Tuning an antibody against a Spirochaetota acylphosphatase

The surface this antibody Fv covers runs along a helix of the target, an acylphosphatase from a Spirochaetota bacterium. It takes in the loop leading into that helix, a neighbouring loop and a stretch near the C-terminus, mixing hydrophobic side chains with charged ones.

Target sequence: MPGVRKHLIIRGRVQGVFYRVSFQERAFALDVTGWVKNNYEGSVEAVIEGSEGSIDKLIKWCYHGPRGASVTDVEVKSEEHTGSFNTLSIKHGGW

Starting design: VH: EVKLQESGPSLVKPSQTLSLTCSVTGDFGDDNFVSWIRQFPGNRLEYMGFVDDEDGGLYNPSLKSRISITRDTSKNQYYLDLNSVTTEDTAVYYCANWASLYWGQGTTVTVSS VL: DIELTQSPATLSVTPGNSVSISCRASQSIYDKGGDSAVFWYQQKSHESPRLLIKYDSNRASGIPSRFSGSGSGTDFTLSINSVETEDLAVYFCQQRDIERNTFGGGTKLEIK

Folding the sequences together gives this model.
Amino acid sequence: MPGVRKHLIIRGRVQGVFYRVSFQERAFALDVTGWVKNNYEGSVEAVIEGSEGSIDKLIKWCYHGPRGASVTDVEVKSEEHTGSFNTLSIKHGGW
Amino acid sequence: EVKLQESGPSLVKPSQTLSLTCSVTGDFGDDNFVSWIRQFPGNRLEYMGFVDDEDGGLYNPSLKSRISITRDTSKNQYYLDLNSVTTEDTAVYYCANWASLYWGQGTTVTVSS
Amino acid sequence: DIELTQSPATLSVTPGNSVSISCRASQSIYDKGGDSAVFWYQQKSHESPRLLIKYDSNRASGIPSRFSGSGSGTDFTLSINSVETEDLAVYFCQQRDIERNTFGGGTKLEIK
Repeated sequence: MPGVRKHLIIRGRVQGVFYRVSFQERAFALDVTGWVKNNYEGSVEAVIEGSEGSIDKLIKWCYHGPRGASVTDVEVKSEEHTGSFNTLSIKHGGW
Repeated sequence: EVKLQESGPSLVKPSQTLSLTCSVTGDFGDDNFVSWIRQFPGNRLEYMGFVDDEDGGLYNPSLKSRISITRDTSKNQYYLDLNSVTTEDTAVYYCANWASLYWGQGTTVTVSS
Repeated sequence: DIELTQSPATLSVTPGNSVSISCRASQSIYDKGGDSAVFWYQQKSHESPRLLIKYDSNRASGIPSRFSGSGSGTDFTLSINSVETEDLAVYFCQQRDIERNTFGGGTKLEIK
């Protein structure tokens, strides 16, 4: 069946706590593809594609994050599925 | 296909610094995070740590005062330095990707006078 | 620190029979919002460990369905249904708290 695509903005104390590597590991376990990165202003941003069930599980985890995180908000926006990703990549921030 | 290969000395004297290199080849993508794990005589495994350029080092608390993990992205290499070694640091040293899907073959390091 | 205790230390089994390997944690494994961060590895003689199970019950790619994981809280189990001679190995559990990754002591599976 067609996959789902979501664009996430995750806010709180979410950088410096290994959020991206933990996110990626969870995504691999769920067969979710896309990317995750740190934004300059302190949020974590991701675009993810996968089955609706897997995406829902990953978003549920995002509200908690790894042990060191303190998540205050997860903004979720639905987008049209493209099938353009073959893995879950960690993007390094640059400024 | 991804391949990891540990290299470095097989014999190190007590009180010296153990320095190892993990060389990564193949399509690792943007997922170039490598962990170090060691295996003592008798099979016990110990997670040592890894480093993320933006989040810093994640180190086993028992090693935190002696360990440094760094990377050179241009060479696709990761480095382990373990200071002030003793005979208790004798082990097989592995590098593995963060997800633990790919492991090196390990390199045996003996700490002895 | 989260200490993991594996039992038994050694198992002997006839091919075709099933076995279970226990991993008990000294405190509850972090599992907010998802599956517990408990992983299982197989290590054959003279080889590197191989990932079998991630996040309690999810088989890694290419792992036969005779391997399965289960558990929650402090008690986790690796099951091997219909053991084959190639399953001769040491098996390790791991918990993956960010700062306190620890391994169990291992369980040696011997083939009768």

All structures and binding outcomes here come from computation, and none has been measured. Antibody residues are marked HC (heavy chain) or LC (light chain) and numbered sequentially along each chain. Unmarked residues belong to the target. Each round is compared with the working design, the best so far, whose swaps carry forward.

Round 1. What does HC D31→E do in CDR-H1? Prediction: binding is essentially unchanged, and the swap is not kept. The aspartate only grazes Q24, F28, T87, L88 and I90, and the glutamate grazes just Q24. Neither has a firm partner.

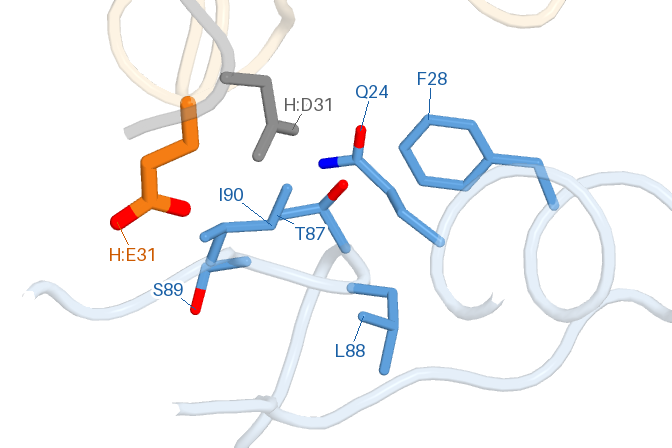
HC D31→E near target Q24, F28 and I90, with the old side chain gray, the new one orange and target residues blue. The close-ups each come from a single predicted structure, whose polar contacts are dashed; only those that persist from model to model count as bonds in the text.

Round 2. How does HC D52→Y fare in CDR-H2? Prediction: the modelled interaction gets weaker. The aspartate lies against F18 and forms a salt bridge with R20. Tyrosine hydrogen-bonds to R20 and H92 and reaches V21, but HC F33 loses its contact with V21 and I90. The neutral ring probably sacrifices a useful charge pair while crowding its neighbours.

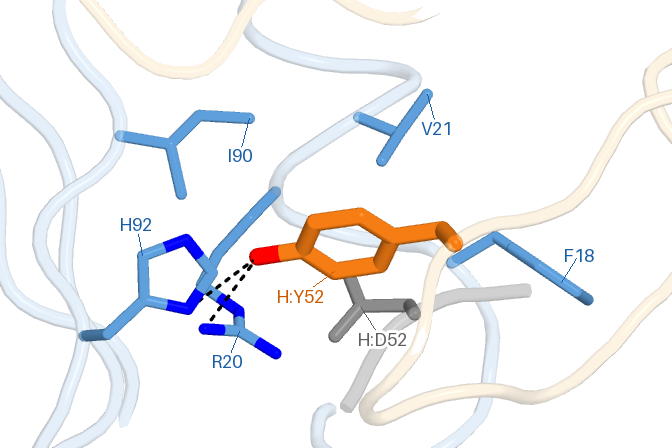
HC D52→Y with target F18, R20, V21 and H92.

Round 3. What follows from LC N58→L + I98→R? Prediction: the pair scores below the working design. In CDR-L2, the leucine settles against A29, which asparagine only brushed. In CDR-L3, position 98 leaves F18 and puts a positive charge beside R67. Repulsion is a plausible cause, though the swaps are not tested separately.

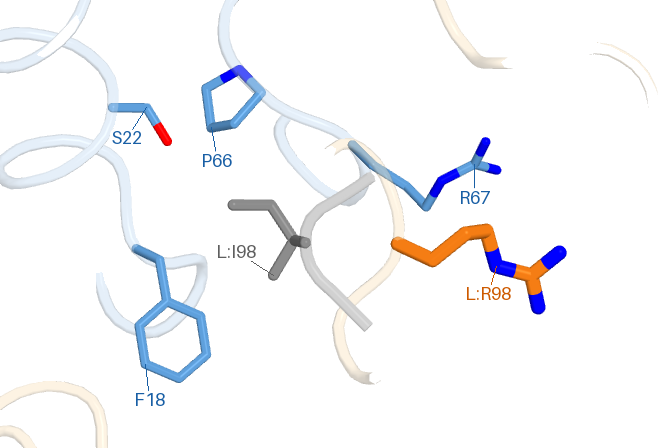
LC I98→R with target F18, P66 and R67.

Round 4. What happens with HC F50→P in CDR-H2? Prediction: binding diminishes sharply. The phenylalanine covers F18 and V21, whereas the variant cannot be placed reliably on the target. Proline likely removes hydrophobic cover and may also distort the backbone.

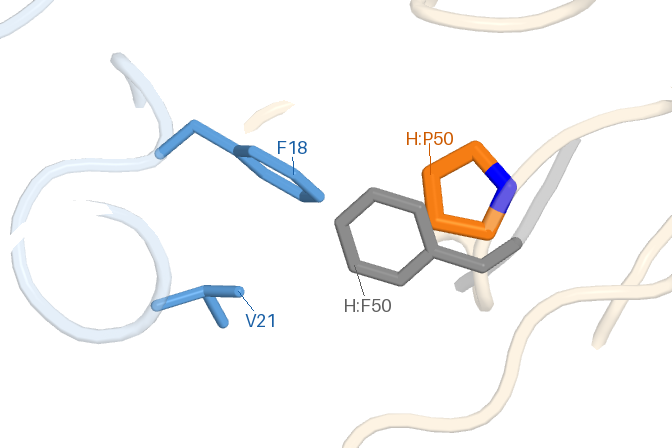
HC F50→P with target F18 and V21.

Round 5. How does CDR-L3 respond to LC R96→Y + I98→V? Prediction: the modelled interaction weakens. The arginine's salt bridge to E25 becomes a tyrosine hydrogen bond, while valine still touches F18. Hydrogen bonds from HC W98, LC Y30 and LC D35 also disappear. The lost charge pair is a likely contributor, but valine may share the blame.

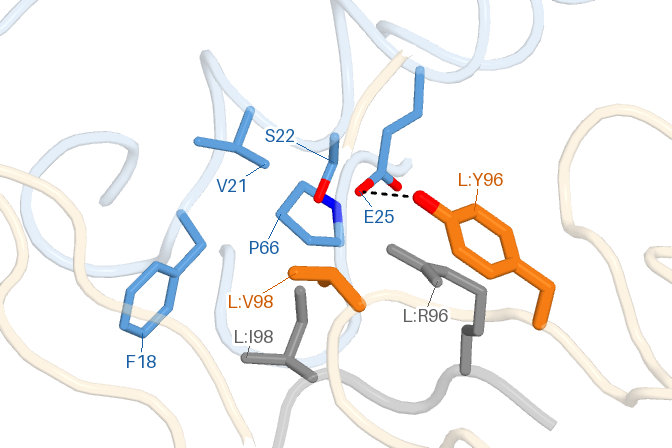
LC R96→Y + I98→V with target F18, V21 and E25.

Round 6. What comes of HC D53→W + LC E99→D? Prediction: the pair boosts binding and enters the working design. In CDR-L3, the shorter aspartate forms a salt bridge with R67, where glutamate had no lasting contact. HC 53, in CDR-H2, has no consistent target partner before or after, although HC D31 now rests on I90. This round cannot divide the credit.

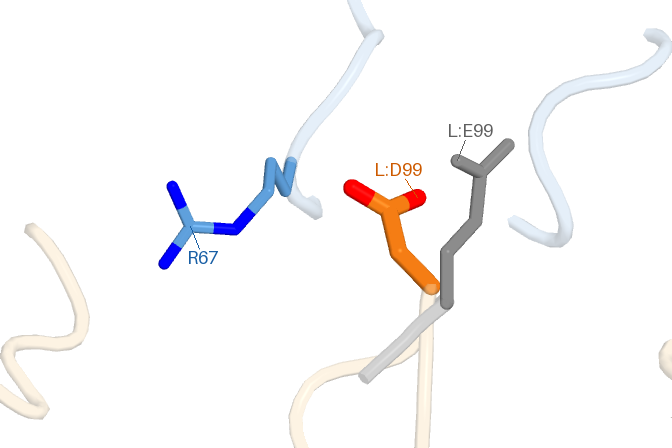
LC E99→D with target R67.

Round 7. What is the effect of HC G56→N + G57→L? Prediction: the variant scores far below the working design. Both CDR-H2 glycines only skim F18, yet replacing them leaves no dependable model of the complex. The loop may need glycine's small size or backbone freedom at one or both positions.

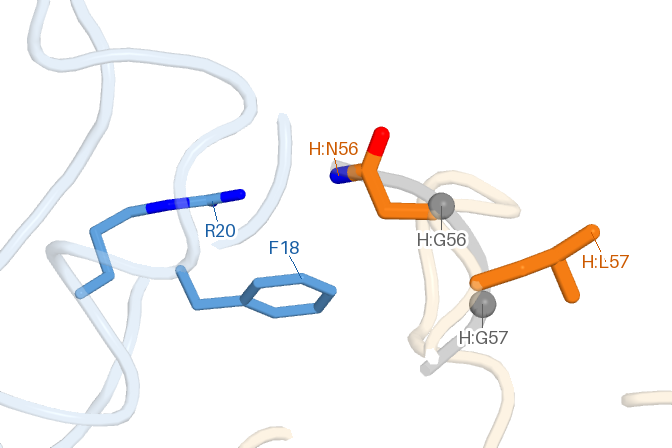
HC G56→N + G57→L with target F18 and R20.

Round 8. What does HC D31→E do in the current working design? Prediction: the modelled interaction gets stronger, and the swap is kept. The aspartate now lies against I90 and H92, hydrogen-bonding to the latter. Glutamate stays against H92, reaches R20 for a salt bridge and pairs its backbone with that of I90. The contrast with round 1 suggests that the round 6 swaps position this loop where extra length becomes useful.

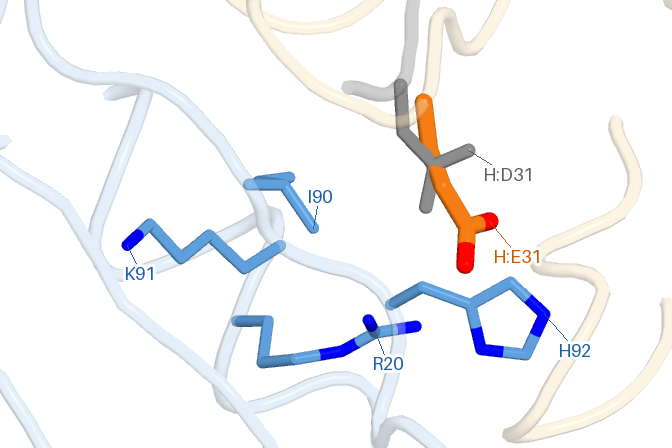
HC D31→E with target R20, I90 and H92.

Round 9. How does HC F33→V fare in CDR-H1? Prediction: binding stays about level, so phenylalanine remains. Valine keeps the contact with V21 but gives up I90, and HC F50 slips off V21. A smaller hydrophobic side chain apparently suffices here.

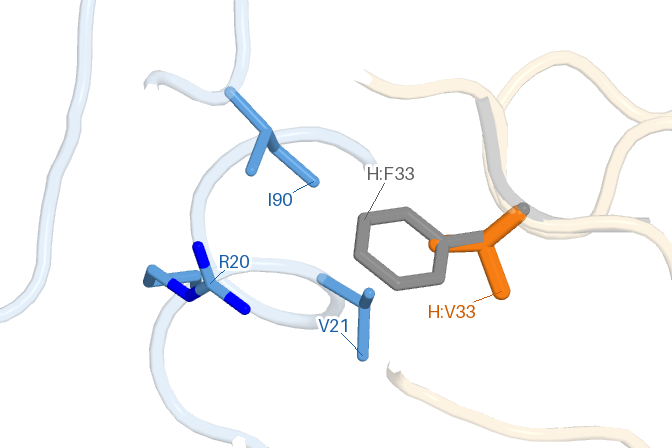
HC F33→V with target V21 and I90.

Round 10. What follows from LC D35→F in CDR-L1? Prediction: it scores below the working design. The aspartate's backbone hydrogen-bonds to R26. Phenylalanine loses that bond and instead presses against R26, L30, K57 and W61. The added packing seems a poor trade for a polar link and a negative charge near basic residues.

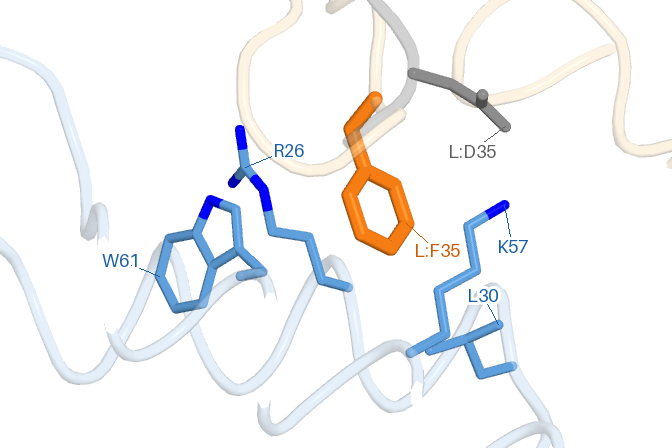
LC D35→F with target R26, L30, K57 and W61.

Round 11. What happens with LC S36→N + N58→K? Prediction: the modelled interaction gets much weaker. Neither original residue holds the target, and of the replacements only lysine brushes it, at A29. Elsewhere, LC D31 gains a salt bridge to R26, but LC D35 loses its bond there, and HC A99 and HC S100 lose E25 and F28 respectively. The damage looks indirect and cannot be assigned to either swap.

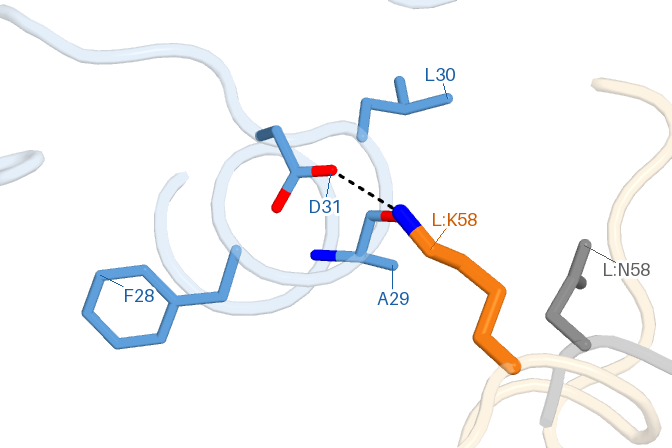
LC N58→K with target F28, A29 and L30.

Round 12. What does HC W53→D, restoring the original residue, do? Prediction: it greatly diminishes binding. Aspartate touches H92, while tryptophan has no regular target contact. However, HC D30 loses K91, HC E31 loses its backbone bond to I90, and HC D55 loses N38. This isolates the tryptophan's value in the working design, probably as a support for the surrounding loops.

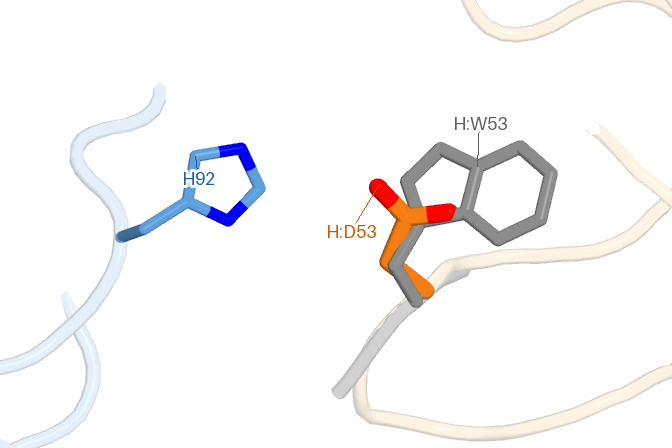
HC W53→D with target H92.

Round 13. How does CDR-H2 respond to HC E54→S? Prediction: modelled binding weakens. Glutamate forms a salt bridge with R20 and hydrogen-bonds to N38 and the G93 backbone. Serine manages only a hydrogen bond to R20, so both charge and reach appear to matter.

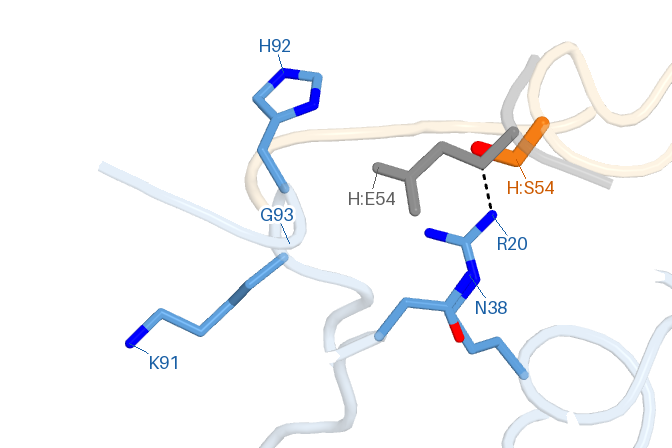
HC E54→S with target R20, N38 and G93.

Round 14. What comes of HC D30→N + G56→R? Prediction: the pair scores far lower. In CDR-H1, the aspartate bonds to the backbones of I90 and H92 and lies against K91, while the glycine skims F18. The variant has no trustworthy placement to inspect. Round 7 also replaced this glycine, which casts suspicion on that change without isolating it.

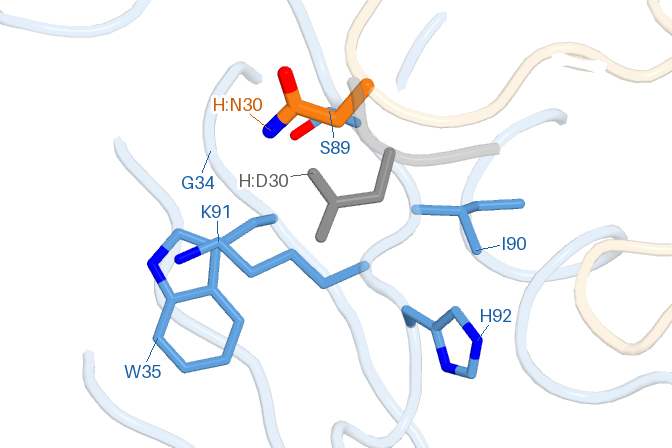
HC D30→N near target I90, K91 and H92, with the variant laid onto the earlier design's pose.

Round 15. What is the effect of LC D31→T in CDR-L1? Prediction: binding diminishes. Neither residue keeps hold of the target, yet HC A99 comes away from Q24 and E25, and HC S100 from F28. Local contacts do not explain this result.

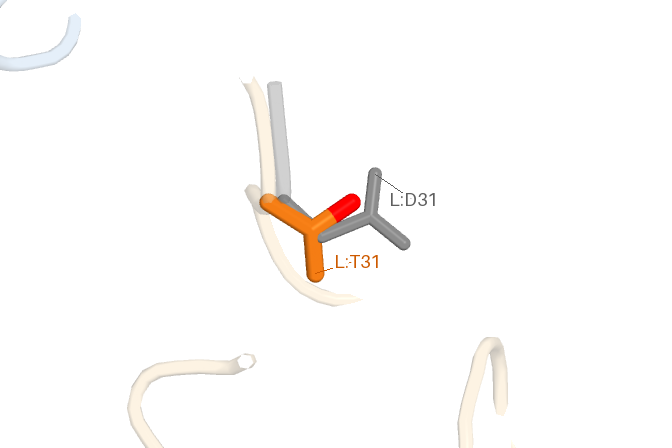
LC D31→T, with no target residue close enough to draw.

Round 16. How does LC G33→D fare in CDR-L1? Prediction: the modelled interaction gets weaker. Glycine only grazes K57, K60, W61 and H64. Aspartate sits against K60 and hydrogen-bonds to H64, but despite some gains elsewhere, LC D35 loses R26, HC D55 loses N38 and HC A99 loses E25. The new side chain may shift the fit across the interface.

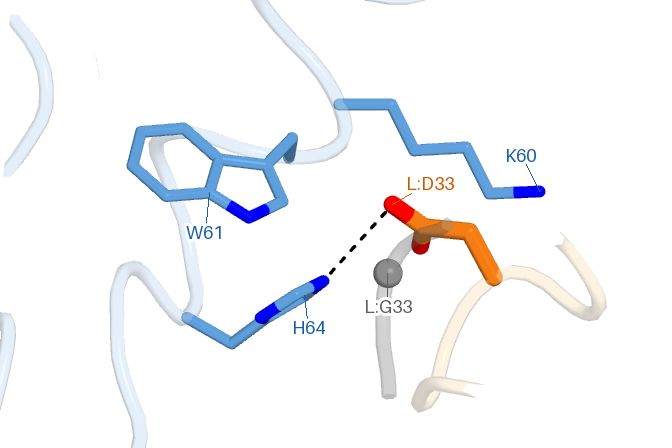
LC G33→D with target K60, W61 and H64.

The best design overall is the one from round 8, carrying HC D31→E + HC D53→W + LC E99→D. It is predicted to bind far better than the start, and its interface is modelled with confidence.

Final design: VH: EVKLQESGPSLVKPSQTLSLTCSVTGDFGDENFVSWIRQFPGNRLEYMGFVDWEDGGLYNPSLKSRISITRDTSKNQYYLDLNSVTTEDTAVYYCANWASLYWGQGTTVTVSS VL: DIELTQSPATLSVTPGNSVSISCRASQSIYDKGGDSAVFWYQQKSHESPRLLIKYDSNRASGIPSRFSGSGSGTDFTLSINSVETEDLAVYFCQQRDIDRNTFGGGTKLEIK

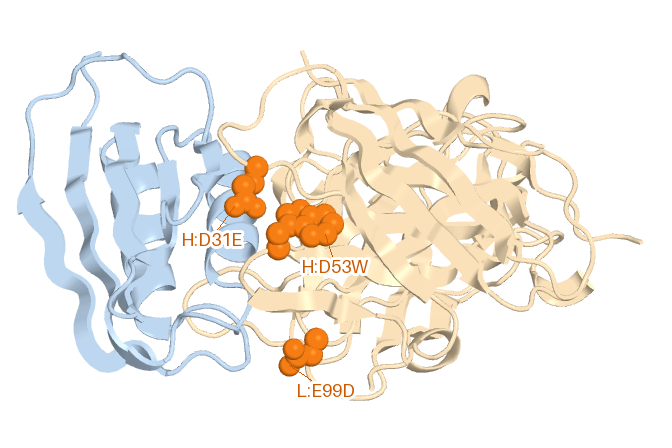
The whole final complex, with the target pale blue, the binder pale orange and side chains that differ from the start as orange spheres.

For this target, the predictions favor hydrophobic cover over F18 and V21, supplied by HC F50, HC L58, HC W98 and LC I98, with either phenylalanine or valine at HC 33. Around that patch they favor complementary charges: HC E31, HC D52 and HC E54 facing R20, LC R96 facing E25, and LC D97 facing R67. The LC D99 salt bridge is not a steady feature of the final model, so its contribution remains uncertain.

The predictions also favor keeping the backbone bonds from HC D30 and HC E31 to I90 and from LC D35 to R26, along with tryptophan at HC 53 and aspartate at LC 31, despite their lack of steady target contact. They argue against proline at HC 50, neutralizing the acids around R20 and, more tentatively, adding positive charge beside R67 or replacing the CDR-H2 glycines. Extra contacts at HC 52, LC 33 or LC 35 are best avoided when they cost existing ones.